Editing a minibinder against a phage ABA sandwich domain-containing protein

A tryptophan on a β-strand was the most distinctive residue of the binding site on this target, a phage ABA sandwich domain-containing protein from bacteria. Its large, flat ring offered a nonpolar surface to the binder, a 70-residue miniprotein. All structures and binding outcomes described here were estimated by computation, and none was measured.

Target sequence: MSESAIEILEEQLKALLGDSVPDQAVYNINAAMELAGMLEAEGFTFQLKDMCPKSMTETNWRATFLKEDAAFSAENPQSSVAVCMAAVEALRNGS

Starting binder sequence: QEALRIILEMKEIFAERREKFTVEIEFKGGKNRIYVKVGKRVWRATFPAGEFDEVMIRMLLDILEEYLKQ

The predicted pose of the binder on its target:
């Protein structure tokens, strides 16, 4: 994901959650897990899975937030980015 | 961060040995769980969100050590 795409993602999170966005959630998996916990408090279940189990050199993480039979997913080589992208979709369309 | 580097190293090891290596995280029912599958075996751990990287690292290294000693 390019630098400008990451900046847009950070802006989207800020617009949806304001000052509640964990610092560095797009870059830091511990912070992204805190973000996922915030969505769980809103009624979502959360899954994060490596979709490339046989690749020697790559990861591709799929993050999914599920609420009331609706699922909101995103994929990215960086796990924290996948979580943040899925969270934006879930907050826009599932709350 | 460090967990992701270890996962990549383990992917190389297990791919060379034709073993499936799967990592999944789940928040459900108020519990945060990690599942790691190697072949037919599954390891599980729980974690607080702020300790994900530390718990994952410890779990991955334990799994690798056990696998290599067989």
């Amino acid at each position: 994901m390019s630098e400008s795409a990451i900046e847009i993602l950070e802006e989207q999170l800020k617009a949806l959650l304001g000052d509640s966005v964990p610092d560095q959630a797009v870059y830091n998996i511990n912070a992204a897990m805190e973000l996922a916990g915030m969505l769980e408090a809103e009624g979502f279940t959360f899954q994060l899975k490596d979709m490339c189990p046989k690749s020697m050199t790559e990861t591709n993480w799929r993050a999914t937030f599920l609420k009331e039979d609706a699922a909101f997913s995103a994929e990215n080589p960086q796990s924290s980015v996948a979580v943040c992208m899925a969270a934006v979709e879930a907050l826009r369309n599932g709350s | 961060q460090e967990a992701l580097r270890i996962i990549l190293e383990m992917k190389e090891i297990f791919a060379e040995r034709r073993e499936k290596f799967t990592v999944e995280i789940e928040f459900k029912g108020g519990k945060n769980r990690i599942y790691v599958k190697v072949g037919k075996r599954v390891w599980r751990a729980t974690f607080p969100a702020g300790e994900f990287d530390e718990v994952m690292i410890r779990m991955l290294l334990d799994i690798l050590e056990e696998y290599l000693k067989q």

In the starting model, that tryptophan, target W61, met binder L4, I7 and V23. The binder's first strand paired with the target strand running through F46, L48 and D50, while its first helix lay along the target loop from C52 to T59. Binder F27, F47 and F52 gathered around M33 on a target helix. Each mutant carried one edit and was compared with the baseline, the best design up to that point, beginning with the starting binder.

1. The edit I25->N was strongly disfavored by the calculation. Binder I25, on the first strand, had hydrogen-bonded to target L48 through its backbone and rested its side chain against the same residue. The mutant could not be placed reliably on the target. Asparagine probably put a polar amide into a nonpolar environment, and it also has less tendency than isoleucine to form a strand. The baseline was kept.

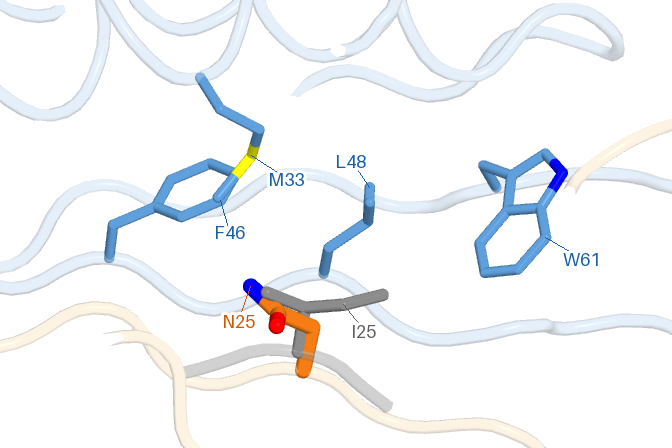
Close-up of I25->N with target M33, F46, L48 and W61, showing the old side chain in gray, the new one in orange and the target's residues in blue. The close-ups each come from a single predicted structure, whose polar contacts are dashed; some don't hold up in repeat predictions, and the text doesn't count them.

2. E12->K, in the binder's first helix, gave a large predicted gain. Glutamate and lysine both only grazed target M56, and the one new contact lay elsewhere, between binder L4 and target S79. These contacts hardly accounted for so large a change. The target is acidic overall, so replacing a negative charge with a positive one may have improved longer-range attraction. This mutant became the baseline.

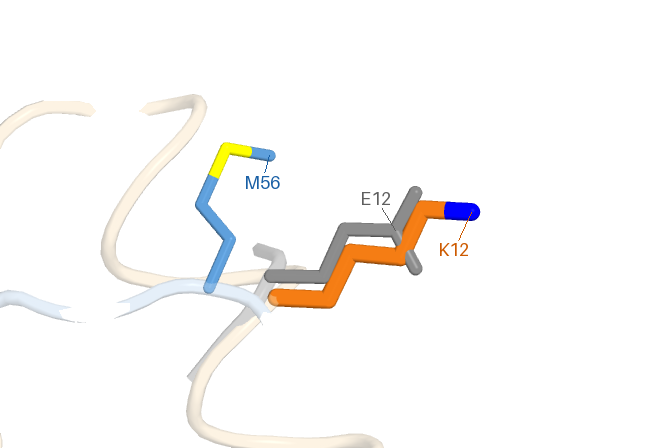
Close-up of E12->K with target M56.

3. With K11->R, predicted affinity was essentially unchanged. Binder K11 reached from the first helix to form a salt bridge with target D50 and hydrogen bonds to the backbone of target C52 and E58. Arginine preserved these, while leaning on target C52 and P53 instead of S55 and T59. Elsewhere, binder I25 gained contact with target M33, but binder L4 and V23 lost target S79 and W61, respectively. Either long, positive side chain apparently served, and lysine stayed.

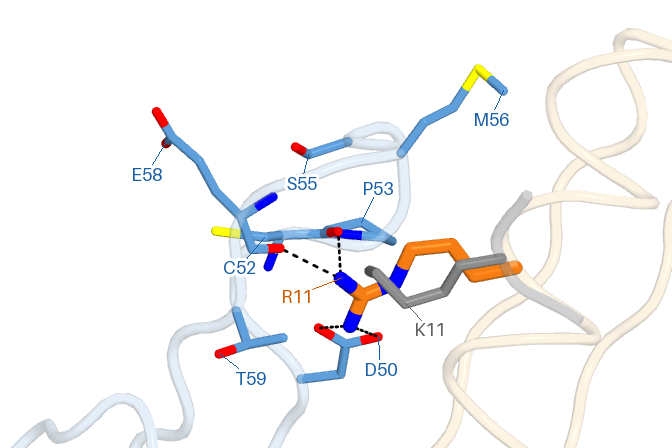
Close-up of K11->R with target D50, C52, P53, S55, M56, E58 and T59.

4. The calculation was largely indifferent to E51->S. Binder E51, in the loop before the second helix, had only brushed target N30, and serine made no consistent contact with the target. The backbone hydrogen bond from binder D53 to target N30 also disappeared, at no evident cost. The glutamate seemed to contribute little directly, and the baseline did not change.

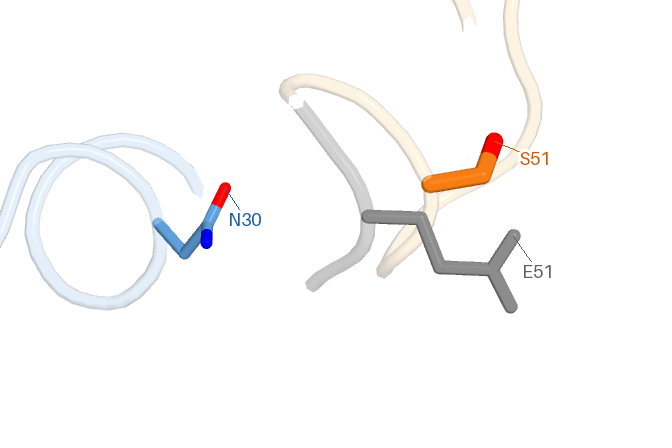
Close-up of E51->S with target N30.

5. F52->R was predicted to diminish binding sharply. From the binder's second helix, F52 had laid its ring against target I29 and M33 while its backbone hydrogen-bonded to target N30. No dependable model of the complex emerged with arginine. A charged group was presumably a poor substitute for an aromatic ring on this hydrophobic patch, and phenylalanine was retained.

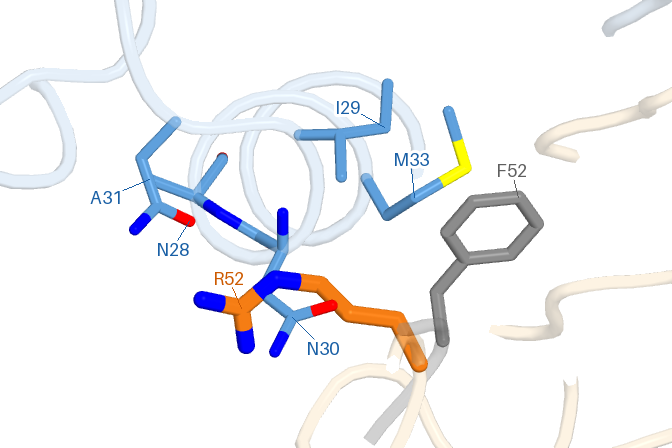
Close-up of F52->R, with the mutant laid onto the earlier design's pose, beside target N28, I29, N30, A31 and M33.

6. A predicted loss followed F21->L, on the binder's first strand. Phenylalanine had made only glancing contact with target P53, whereas the leucine formed a backbone hydrogen bond with it. Binder Q1 also gained a hydrogen bond to target N28, and binder K20 met target K54. However, binder K11 lost its bond to the target E58 backbone, and binder E16 left target M56. The smaller side chain may have shifted how the first helix met the target loop. The edit was dropped.

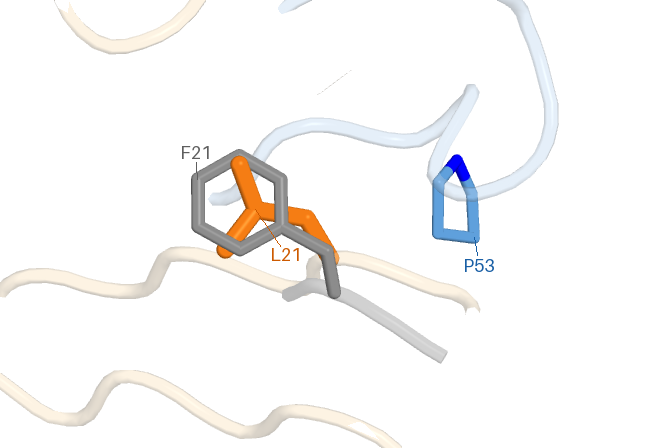
Close-up of F21->L with target P53.

7. Predicted affinity was far lower with K11->N. The lysine had linked target D50 with the backbone of the adjoining loop, and without it the binder's position became uncertain. Asparagine can donate hydrogen bonds, but it is short and neutral. Since arginine had been tolerated, the likely explanation was a need for reach, positive charge or both. K11 remained in the baseline.

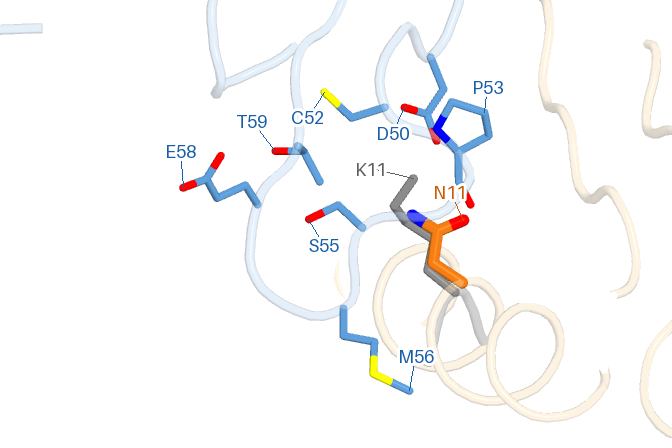
Close-up of K11->N with target D50, C52, P53, S55, M56, E58 and T59.

8. Q1->H, at the binder's N-terminus, was disfavored by the calculation. Glutamine had hydrogen-bonded to the backbone of target Y27, but histidine only skimmed target N28 and I29. Binder L4 also lost contact with target S79. The flexible amide may have reached that backbone more easily than the stiffer ring could, and glutamine stayed.

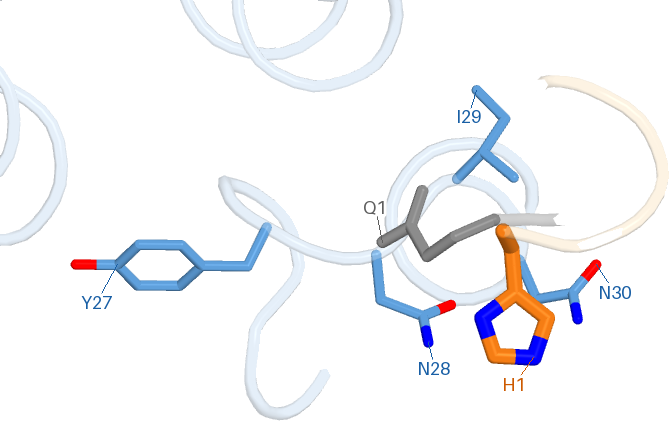
Close-up of Q1->H with target Y27, N28, I29 and N30.

9. I25->V was predicted to boost binding. Like isoleucine, binder V25 paired with the backbone of target L48 and touched its side chain, so the contacts did not reveal the reason. Unlike the asparagine tried earlier, valine is hydrophobic, β-branched and well suited to a strand. Being one carbon smaller than isoleucine, it may have fitted more comfortably. This mutant, carrying K12 and V25, became the baseline.

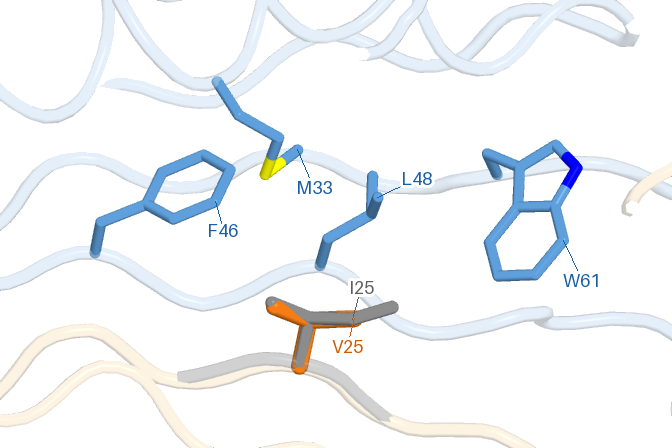
Close-up of I25->V with target M33, F46, L48 and W61.

10. The charge reversal K11->E brought a large predicted loss. In place of the binder lysine's salt bridge to target D50 and hydrogen bond to the target C52 backbone, there was no well-defined binding arrangement. Glutamate would be expected to repel the aspartate and could not donate to backbone carbonyls. Together with the arginine and asparagine mutants, this pointed to a long, positive side chain at this position. The edit was discarded.

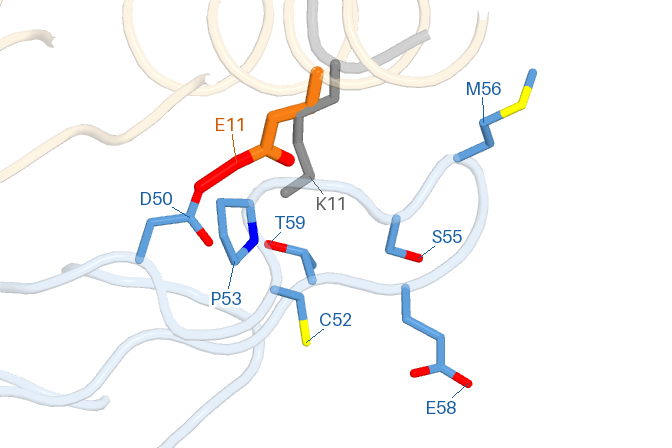
Close-up of K11->E with target D50, C52, P53, S55, M56, E58 and T59.

11. For F27->N, predicted affinity was much lower. Binder F27, on the first strand, had covered target M33, A36, G37 and F46. Asparagine kept its contact and backbone pairing with target F46 and added a hydrogen bond to target E40, but it lost the other nonpolar partners. The small target residues A36 and G37 probably left room that a ring filled well, and the new polar bond evidently did not compensate. F27 was kept.

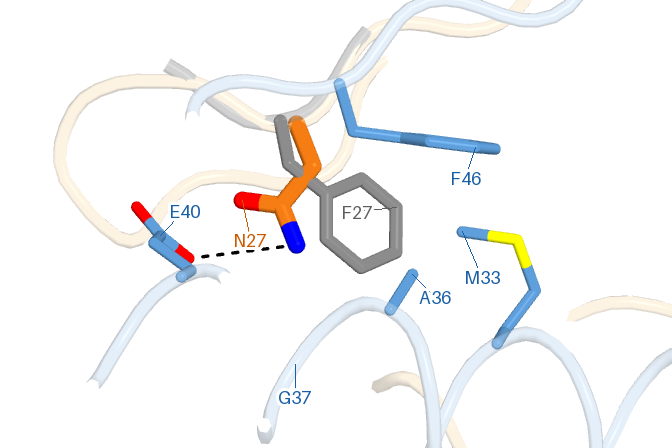
Close-up of F27->N with target M33, A36, G37, E40 and F46.

12. The calculation disfavored G50->N, in the binder loop leading to the second helix. Both residues hydrogen-bonded to target N30 through their backbone, leaving the result unexplained by contacts. Glycine allows backbone angles that are harder for other residues, so the loop may have relied on that freedom. The baseline stood.

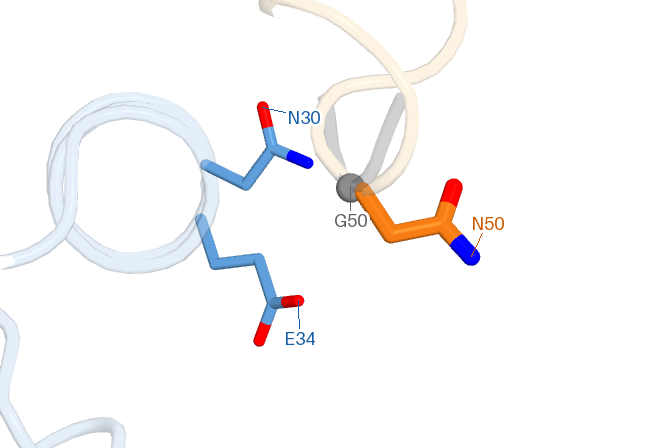
Close-up of G50->N with target N30 and E34.

13. K12->Y was predicted to diminish binding. Binder K12 rested against target M56 in the current baseline, and tyrosine did too. Elsewhere, binder L8 lost contact with target E58, and binder F47 and A49 both lost target M33. Lysine had now been favored over both an acidic and an aromatic residue, consistent with a benefit from positive charge, and it was retained.

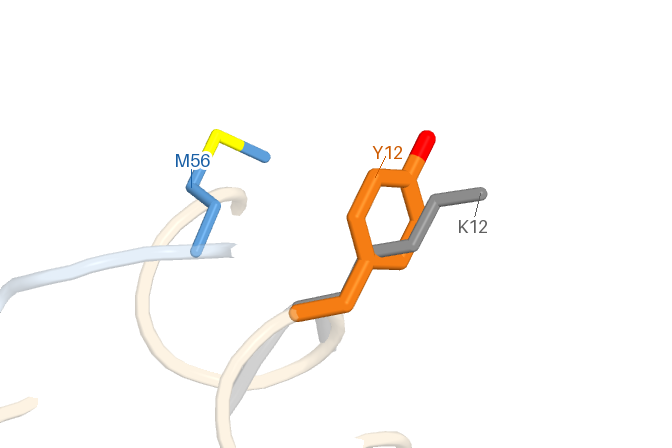
Close-up of K12->Y with target M56.

14. A15->K, further along the binder's first helix, resulted in a predicted loss. Lysine kept alanine's contact with target M56, while binder L8 gained target T57 and binder K11 gained a hydrogen bond to the target S55 backbone. These added contacts did not explain the decline. Alanine may have sat more easily against the methionine, or the new charge may have been unwelcome near target K54. The edit was not carried forward.

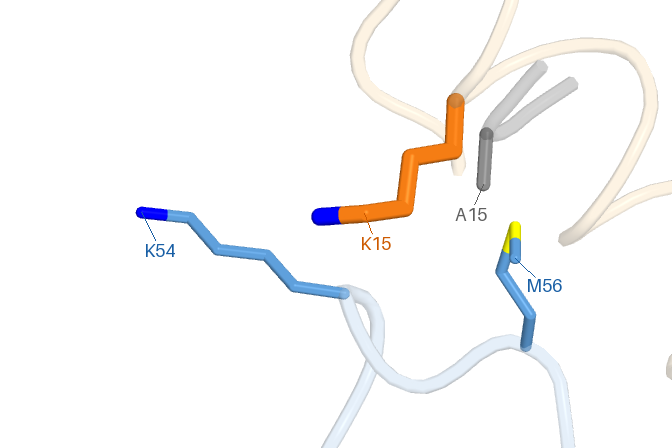
Close-up of A15->K with target K54 and M56.

15. Predicted affinity was higher with L4->M. In the current baseline, binder L4 lay against target T59 near the start of the first helix. Methionine instead reached target I29, W61 and S79. Its longer, unbranched side chain probably adapted better to the space beside the tryptophan while remaining nonpolar. This mutant became the baseline, with M4 joining K12 and V25.

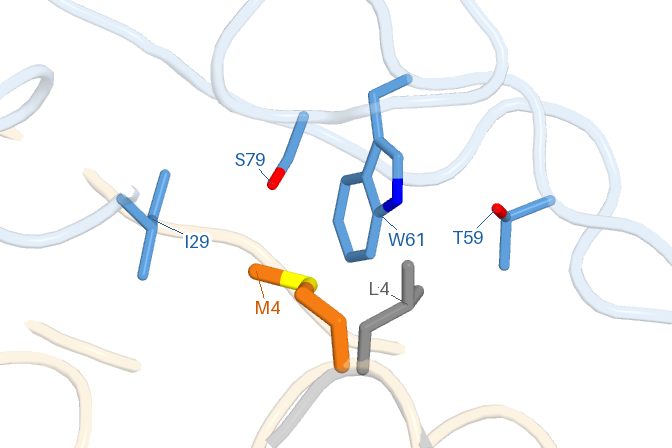
Close-up of L4->M with target I29, T59, W61 and S79.

16. F47->L, on the binder's third strand, was heavily disfavored by the calculation. Phenylalanine had touched target M33, but leucine made no lasting target contact. Binder A49 also lost target M33, and the binder V25 side chain lost target M33 and L48. New contacts from binder K20 and F21 to target P53 did not offset this. The ring appeared to support the whole cluster around the methionine, a job for which leucine was probably too small. F47 stayed.

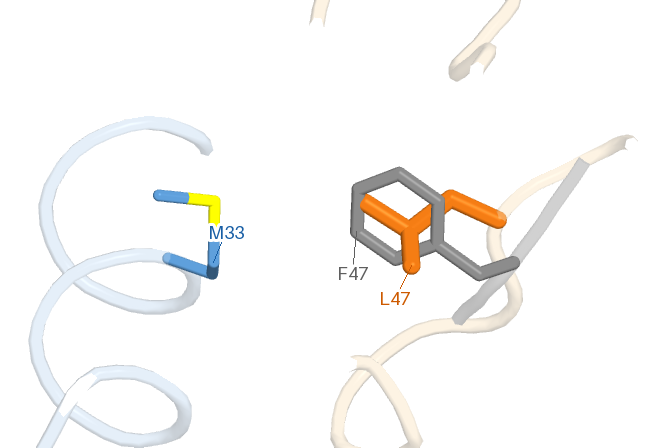
Close-up of F47->L with target M33.

17. The edit D53->S, in the binder's second helix, produced a predicted loss. Aspartate had leaned on target I29 and hydrogen-bonded to target N30 through its backbone. Serine kept that bond and added another to target N30, but gave up target I29, while binder K11 lost its bond to the target E58 backbone. The lost contacts may have outweighed the new one. The baseline was unchanged.

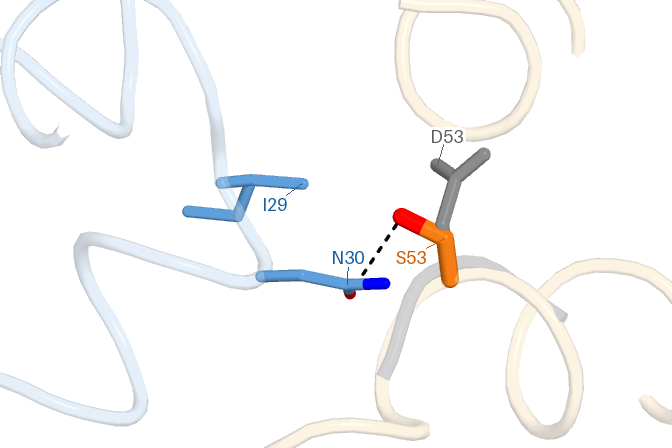
Close-up of D53->S with target I29 and N30.

18. With E51->D, predicted affinity was lower. Both acidic residues made only marginal contact with target N30, so the contacts offered no explanation. Because serine had been tolerated in an earlier baseline, shortening alone was an unlikely cause. Holding a negative charge closer to the backbone may have disturbed the binder's loop. Glutamate was kept.

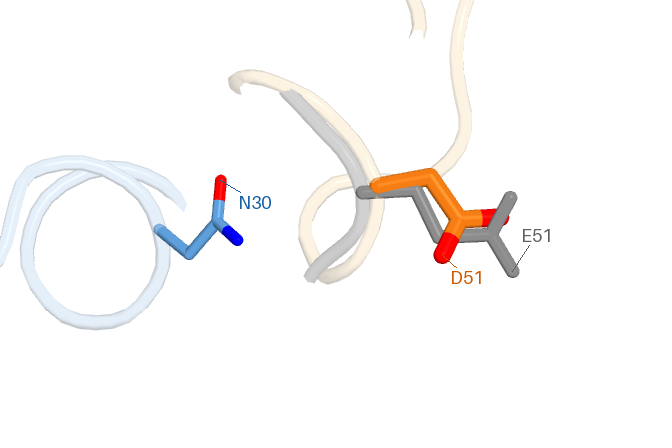
Close-up of E51->D with target N30.

The best design overall was the mutant from paragraph 15, which combined E12->K, I25->V and L4->M. Its interface was modelled with confidence, and its predicted binding was far stronger than that of the starting binder.

Final binder sequence: QEAMRIILEMKKIFAERREKFTVEVEFKGGKNRIYVKVGKRVWRATFPAGEFDEVMIRMLLDILEEYLKQ

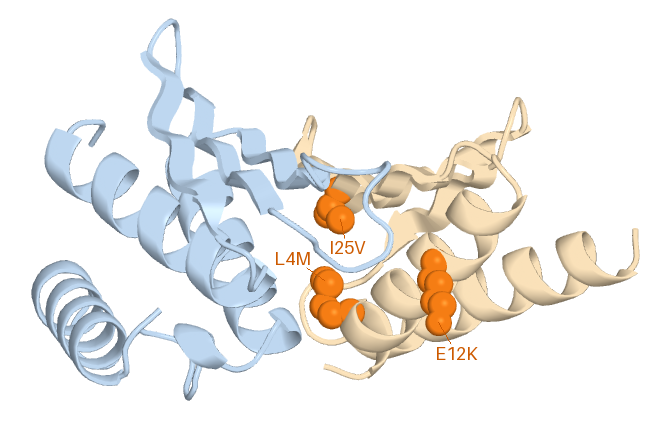
The whole final complex, with the target in pale blue, the binder in pale orange and the side chains that differ from the start as orange spheres.

Against this target, the predictions favored a hydrophobic cluster around target M33, built from phenylalanines at binder positions 27, 47 and 52. They favored a compact, nonpolar residue at binder position 25, where the strands paired at target L48, with valine the best of those tried. Beside target W61, methionine was preferred to leucine at binder position 4. Binder position 11 called for lysine or arginine to engage target D50 and the neighboring loop backbone, and lysine was preferred at position 12, although its contacts did not show why. Around the edges, the calculation favored keeping binder Q1, A15, F21, G50 and D53, and accepted glutamate or serine at position 51 more readily than aspartate.

The largest predicted losses came from putting polar or charged residues into the hydrophobic cluster, shrinking binder F47, and replacing binder K11 with a short neutral or an acidic residue. Extra hydrogen bonds did not rescue the mutants that gave up established contacts. The predictions therefore favored preserving the aromatic cluster and the salt bridge, then adjusting nonpolar fit and nearby charge around them.